User: The target is an RsbU N-terminal domain-containing phosphoserine phosphatase from Micrococcales: MSPHRPARLVVDDLTQDYRATLRRFLPRRDEAARESAYELGRHAFTGGISLLVMTRIHQNVAIEVLRETGPDDRVDVAERSGELLLEVLAAYDMSHRSVLEPRHDDRTP

The starting nanobody is: EVQLVESGGGVVQPGGSLRLSCVASRITKRLGMMAWYRQTPGNQRDWLATIFITRYGYYADSVKGRFTVSRDNAKNTVYLQMNSLRPEDTALYYCRDEYRDYWGQGTLVTVSS

The two are predicted to dock like this:
């Protein structure tokens, strides 16, 4: 991510990609959507999107979905939304470990 | 209603290259997250690649390193560059709007000597 690129423009695109991913995941825990979430997390990390921004994106999209969700399904939808967020966080976690790994010492990943 | 039209298929020798296009029309918003699939007779459609609005693409292991997905958001067009083609790449190739679950009609790629 170029430091001269507006963060808002990138965030809007990322939000739309995440929204599509979450909505595809929710009905059946679609594995292709789970993979997309991981790849989106990797992309967001390498593009310089902070974890706080990515989590806020998730929160906004999840609230949109929950407002549309009937009472009988809300617990299930909230649980599945959290599962997808964890997939994104796993990508960030793996990416941070790759950046922070020691070069010469016994703590090799 | 979104209409997706694939093009660029044809007959090519092993080791050759083709570039497929997927043009969207009748769209009121820009094209979203898109993917490419292929299908051989009697089989399910196999996922090949996905491209985000942000232009980030990722790939199935079977095509990684040989195929490249790209997009032109101003033209609502997605591309699949296929290099080092093999006979097993022979299939009907489809683009798909991943969010709205729309499919194109497909474009045929035949790789034979």
């Amino acid at each position: 991510m170029s430091p001269h690129r507006p963060a808002r423009l990138v965030v809007d695109d990322l939000t739309q990609d995440y929204r599509a991913t979450l909505r595809r995941f929710l009905p059946r825990r679609d594995e292709a959507a789970r993979e997309s979430a991981y790849e989106l997390g990797r992309h967001a990390f390498t593009g310089g999107i902070s974890l706080l921004v990515m989590t806020r994106i998730h929160q906004n999209v999840a609230i949109e979905v929950l407002r549309e969700t009937g009472p009988d399904d809300r617990v299930d939808v909230a649980e599945r939304s959290g599962e997808l967020l964890l997939e994104v966080l796993a990508a960030y976690d793996m990416s941070h470990r790759s950046v922070l790994e020691p070069r010469h010492d016994d703590r090799t990943p | 209603e979104v209409q997706l039209v694939e093009s660029g298929g044809g007959v090519v020798q092993p080791g050759g290259s083709l570039r497929l296009s997927c043009v969207a029309s009748r769209i009121t918003k820009r094209l979203g997250m898109m993917a490419w699939y292929r299908q051989t007779p009697g089989n399910q459609r196999d996922w090949l690649a996905t491209i985000f609005i942000t232009r980030y693409g990722y790939y199935a292991d079977s095509v990684k390193g040989r195929f490249t997905v790209s997009r032109d958001n101003a033209k609502n067009t997605v591309y699949l560059q296929m290099n080092s083609l093999r006979p097993e790449d022979t299939a009907l190739y489809y683009c798909r709007d991943e969010y709205r679950d729309y499919w194109g009609q497909g474009t045929l790629v035949t790789v034979s000597s």

How does it sit?

Reply: Every structure and binding effect here is computed, not measured. Numbering runs sequentially along each chain. The nanobody's CDR2 lies against target helices carrying Asp13, Asp17, Ser36, Glu39 and His43. Its Arg30 in CDR1 pairs with target Asp13, and Glu98 in CDR3 with target Arg24.

User: The binder's CDR2 Thr54 touches target Asp13 and Leu14 and hydrogen-bonds to Asp17 and His43. What does threonine 54 to serine do to binding?

Reply: Decline, predicted to be large, with no reliable pose. Serine keeps the hydroxyl, so the missing methyl may matter for packing in this loop.

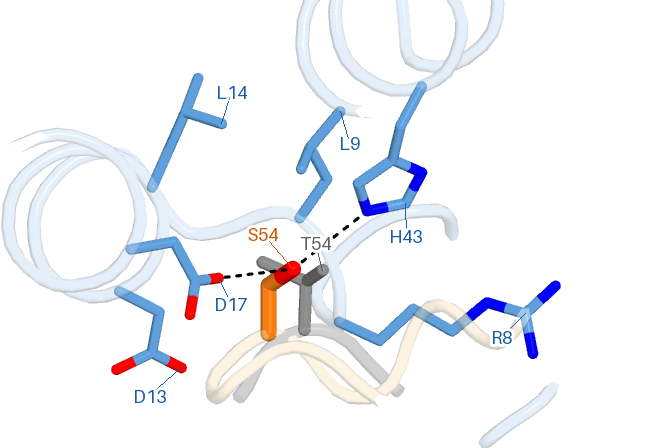
Threonine 54 to serine near target Asp13, Asp17 and His43, with the old side chain gray, the new orange and target residues blue. Dashes in these pictures mark polar contacts in a single prediction; a bond that most other predictions lack is treated as absent in the text.

User: Ile53 contacts target Asp13, Gln16 and Asp17; CDR3's Tyr99 contacts target Ala20 and Arg23. Do isoleucine 53 to leucine and tyrosine 99 to lysine cost anything?

Reply: Yes, predicted binding falls sharply, and the placement becomes uncertain. Leucine branches differently and lysine brings positive charge toward target Arg23; either could be responsible.

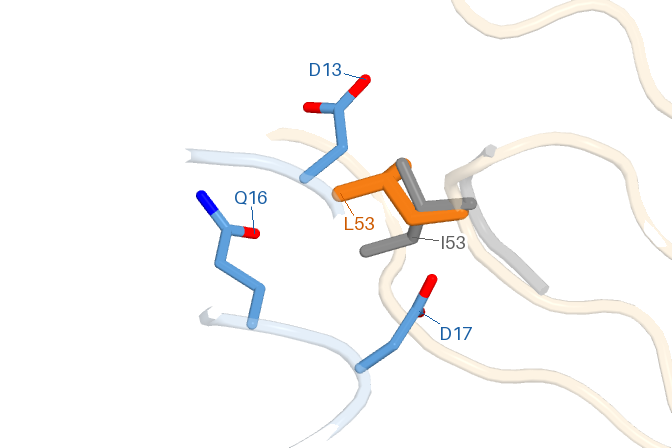
Isoleucine 53 to leucine beside target Asp13, Gln16 and Asp17.

User: In CDR2, Tyr56 hydrogen-bonds to target Glu39, and Tyr58 to target Ser36. Would you keep tyrosine 56 to phenylalanine with tyrosine 58 to isoleucine?

Reply: Drop them; modelled binding suffers badly, with no dependable pose. Both hydroxyls disappear, probably leaving those polar target residues without partners.

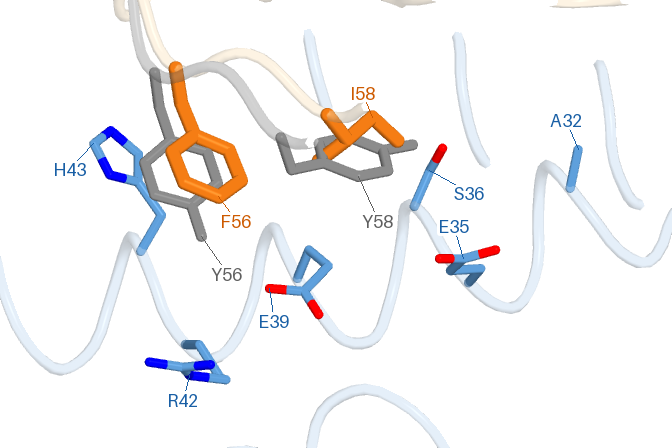
Tyrosine 56 to phenylalanine and tyrosine 58 to isoleucine near target Ser36, Glu39 and His43.

User: CDR2's Arg55 sits near target Arg5, and Tyr99 against target Ala20 and Arg23. Rate arginine 55 to glycine with tyrosine 99 to aspartate.

Reply: Beneficial, the predictions suggest, so this becomes the working design. Gly55 has no stable contact, and Asp99 only grazes target Ala20. Relief of repulsion between the arginines is plausible, though neither mutation is isolated.

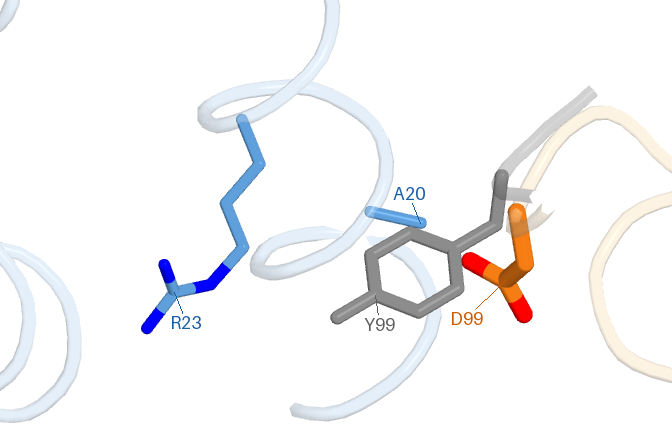
Tyrosine 99 to aspartate beside target Ala20 and Arg23.

User: CDR1's Met33 brushes target Asp17, Thr21 and Ser36; Tyr56 lies on target Glu39 and His43. A verdict on methionine 33 to leucine with tyrosine 56 to tryptophan?

Reply: Decline, a steep one in the model, with no convincing pose. Tryptophan is bulkier and lacks the hydroxyl that bonds target Glu39, while leucine may fit less readily than flexible methionine.

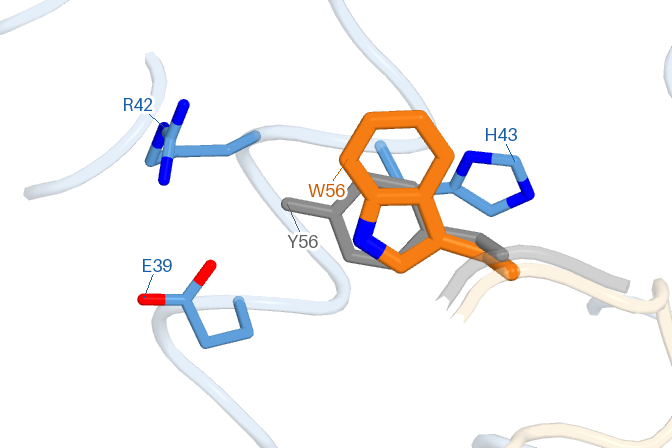
Tyrosine 56 to tryptophan near target Glu39, Arg42 and His43.

User: Thr54 bonds to target Asp17 and His43, while Gly55 has no regular partner. Is there a cost to threonine 54 to lysine with glycine 55 to aspartate?

Reply: Yes, a heavy predicted loss, and no trustworthy pose. Despite the acids nearby, lysine may be too long, or aspartate may restrict the loop.

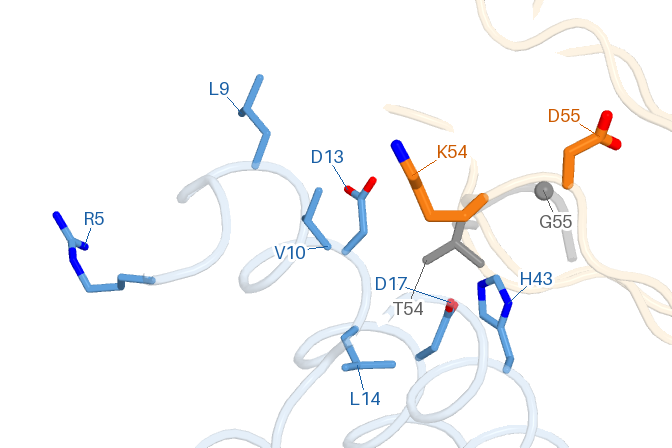
Threonine 54 to lysine and glycine 55 to aspartate near target Arg5, Asp13, Asp17 and His43.

User: CDR2's Phe52 rests on target Asp17, Ser36, Glu39 and Leu40; Tyr58 on target Glu35, Ser36 and Glu39. Keep or drop phenylalanine 52 to threonine with tyrosine 58 to arginine?

Reply: Drop them; expected binding is far weaker and the pose unresolved. Losing both rings probably removes packing that arginine's charge cannot replace.

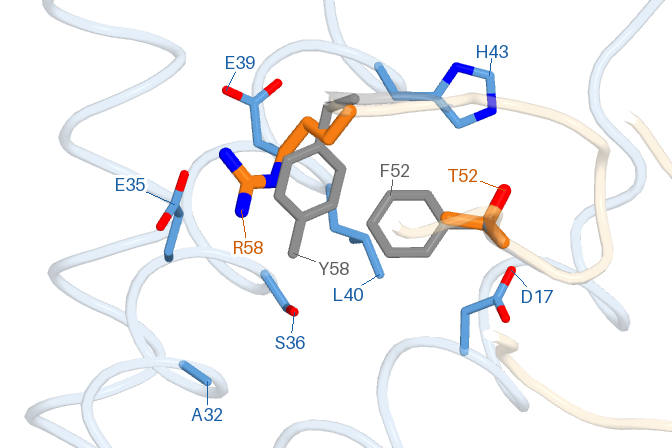
Phenylalanine 52 to threonine and tyrosine 58 to arginine, overlaid on the earlier pose near target Asp17, Ser36, Glu39 and Leu40.

User: CDR1's Lys29 makes no lasting contact, and Asp99 skims target Ala20. How do you rate lysine 29 to serine with aspartate 99 to tyrosine?

Reply: Most likely neutral for predicted binding, so the working design stands. Ser29 stays free, and Tyr99 regains target Ala20 and Arg23. This hints that the earlier gain owes more to Gly55 than to Asp99.

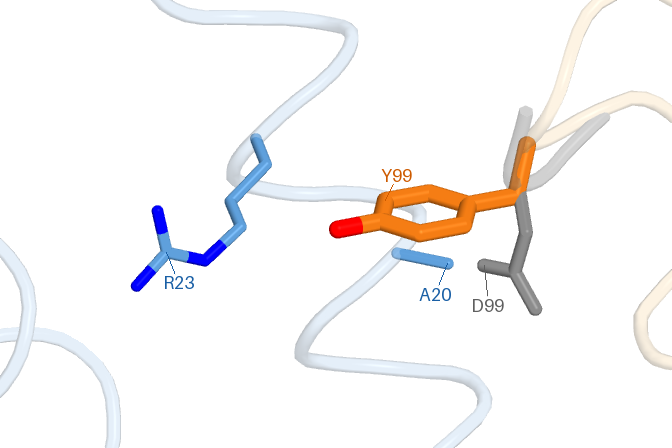
Aspartate 99 to tyrosine beside target Ala20 and Arg23.

User: Phe52 touches target Asp17, Ser36, Glu39 and Leu40, and CDR3's Arg96 is near target Arg24. Sum up phenylalanine 52 to methionine with arginine 96 to asparagine.

Reply: Decline, by prediction. Met52 loses target Ser36, Asn96 has no stable contact, and Asp99 settles on target Ala20. Losing the ring may outweigh any relief from charge repulsion.

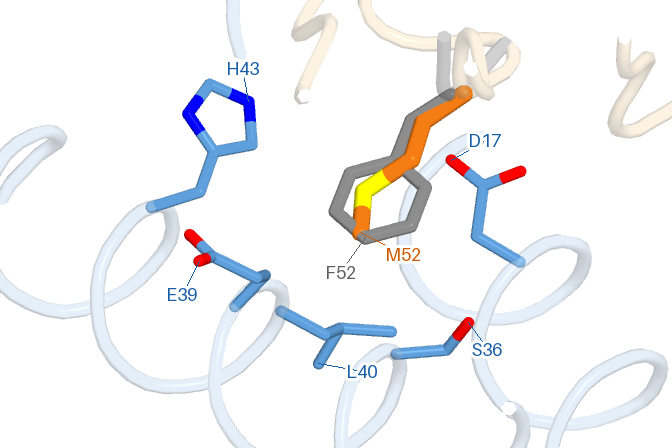
Phenylalanine 52 to methionine among target Asp17, Ser36, Glu39 and Leu40.

User: Ile53 touches target Asp13, Gln16 and Asp17; Thr54 bonds to target Asp17 and His43. Do we lose anything with isoleucine 53 to proline plus threonine 54 to serine?

Reply: No, the mutant gains predicted binding and becomes the working design. Pro53 lies on target Gln16, Asp17 and Ala20. Ser54 gives up target His43 but bonds to Asp17 through both backbone and side chain. The binder's Arg30 loses its salt bridge. Since serine alone fares badly in the starting design, proline may shape the loop to suit it.

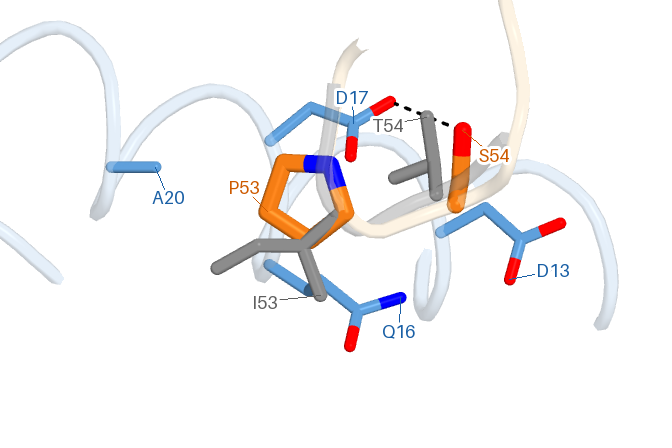
Isoleucine 53 to proline and threonine 54 to serine near target Gln16, Asp17 and Ala20, with the old binder overlaid on the new pose.

User: Arg30 now only grazes target Gln16. Would you keep arginine 30 to serine?

Reply: Keep it; computed binding improves, making this the working design. Ser30 has no firm contact, while Glu98 gains a backbone hydrogen bond to target Arg28. Shedding an unpaired positive charge may help against this arginine-rich target.

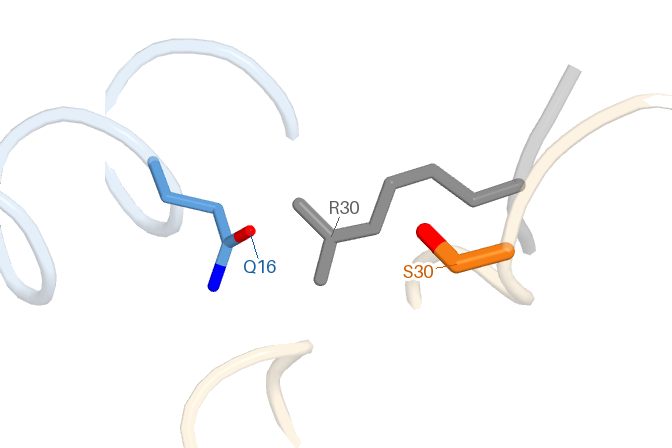
Arginine 30 to serine near target Gln16.

User: Besides that bond, Glu98 forms a salt bridge with target Arg24. Rate glutamate 98 to isoleucine.

Reply: Very harmful, according to the predictions. Ile98 touches target Arg24, but the salt bridge and the bond to Arg28 are gone. This basic patch apparently needs an acidic partner.

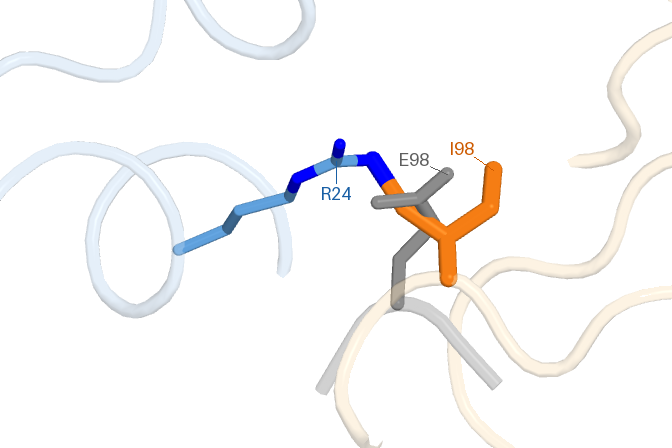
Glutamate 98 to isoleucine beside target Arg24.

User: CDR2's Gly57 has no consistent contact, and Asp99 brushes target Ala20 and Arg28. Your a verdict on glycine 57 to serine with aspartate 99 to proline?

Reply: Improvement, as modelled, and both enter the working design. Ser57 stays free, Pro99 rests on target Arg24, and the binder's Asp101 gains a salt bridge with target Arg28. Proline may brace CDR3, though serine could also contribute.

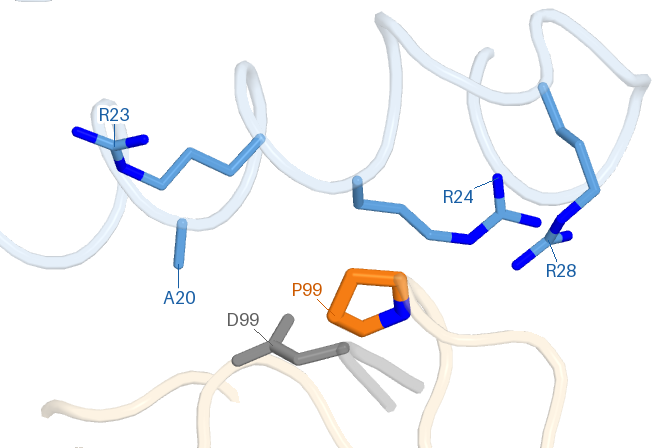
Aspartate 99 to proline near target Ala20, Arg24 and Arg28.

User: CDR2's Thr50 lightly touches target Ser36. Does threonine 50 to isoleucine cost us binding?

Reply: Yes, a great deal in the prediction, which finds no secure pose. So slight a contact hardly explains that; the larger side chain might crowd its neighbours.

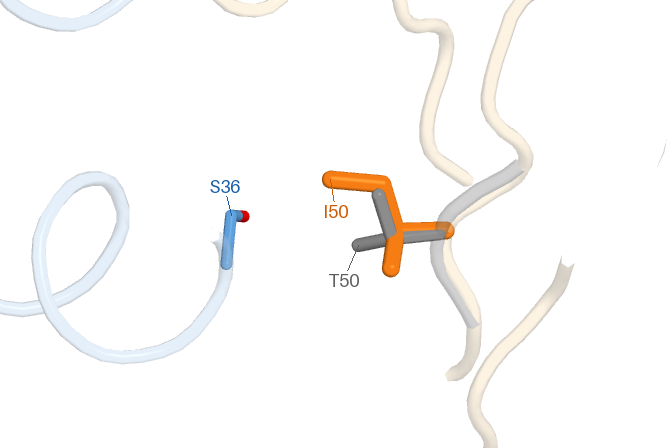
Threonine 50 to isoleucine near target Ser36, overlaid on the earlier pose.

User: Pro53 sits on target Gln16, Asp17 and Ala20, and Pro99 on target Arg24. Keep or drop proline 53 to isoleucine with proline 99 to tyrosine?

Reply: Drop them; predicted binding suffers greatly. The binder shifts: Ile53 recovers its original contacts, Tyr99 meets target Arg19 and Ala20, and Met33 leaves target Thr21, Arg24 and Ser36. Pairing Ile53 with Ser54 again may be part of the problem.

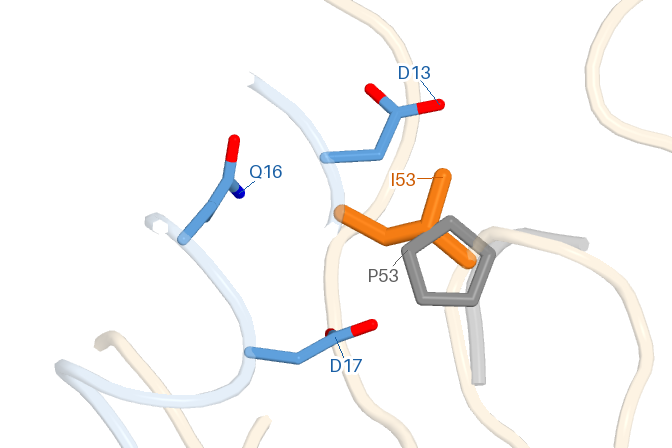
Proline 53 to isoleucine near target Asp13, Gln16 and Asp17, with the old binder overlaid on the new pose.

User: Pro53 touches target Asp17, while Tyr58 bonds to target Ser36 and rests on Glu35 and Glu39. Rate proline 53 to glutamate with tyrosine 58 to aspartate.

Reply: Strongly harmful in the model, with no credible pose. Both put negative charge beside target acids, making repulsion likely.

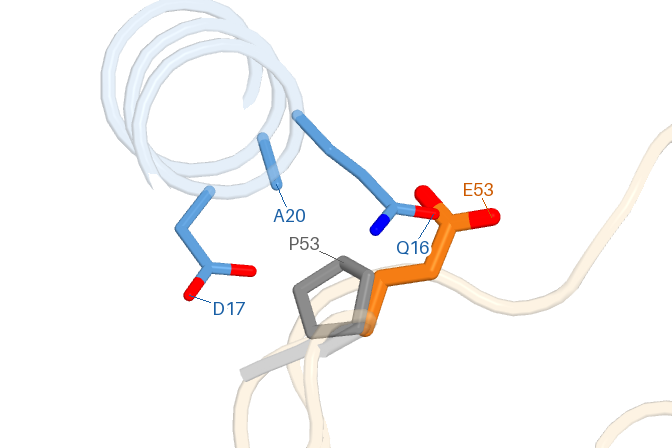
Proline 53 to glutamate near target Gln16, Asp17 and Ala20, overlaid on the earlier pose.

User: Which design comes out best overall?

Reply: The working design carrying Ser30, Pro53, Ser54, Gly55, Ser57 and Pro99. It has a confidently modelled interface and is predicted to bind far better than the start: EVQLVESGGGVVQPGGSLRLSCVASRITKSLGMMAWYRQTPGNQRDWLATIFPSGYSYYADSVKGRFTVSRDNAKNTVYLQMNSLRPEDTALYYCRDEPRDYWGQGTLVTVSS

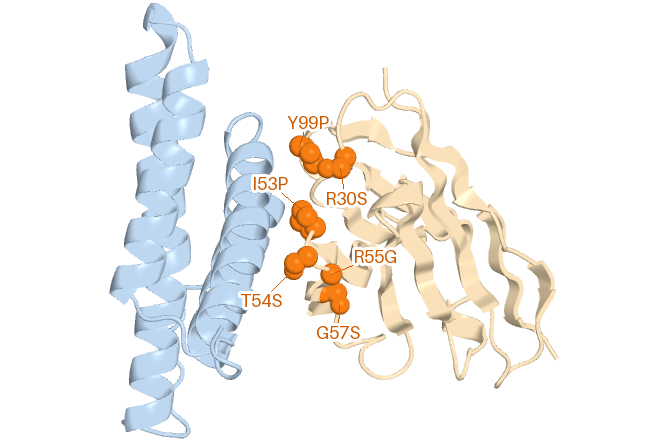
The final complex, with the target pale blue, the binder pale orange and changed side chains as orange spheres.

User: What does this target want from a binder?

Reply: The predictions favor uncharged CDR2 side chains against its acidic surface: Phe52 for packing on target Leu40, Pro53 together with Ser54 at target Asp17, and the hydroxyl-bearing rings of Tyr56 and Tyr58 for target Glu39 and Ser36. Flexible Met33 adds packing alongside. The target's Arg24 and Arg28 suit the binder's acidic Glu98 and Asp101, with Pro99 between them.

They also favor small residues over arginine at binder position 30 and probably 55. Avoid removing Glu98's charge, enlarging Thr50, or using Ser54 without Pro53. Replacing the CDR2 aromatics or adding acids opposite the target's own also looks unfavorable, though that evidence comes from paired mutations.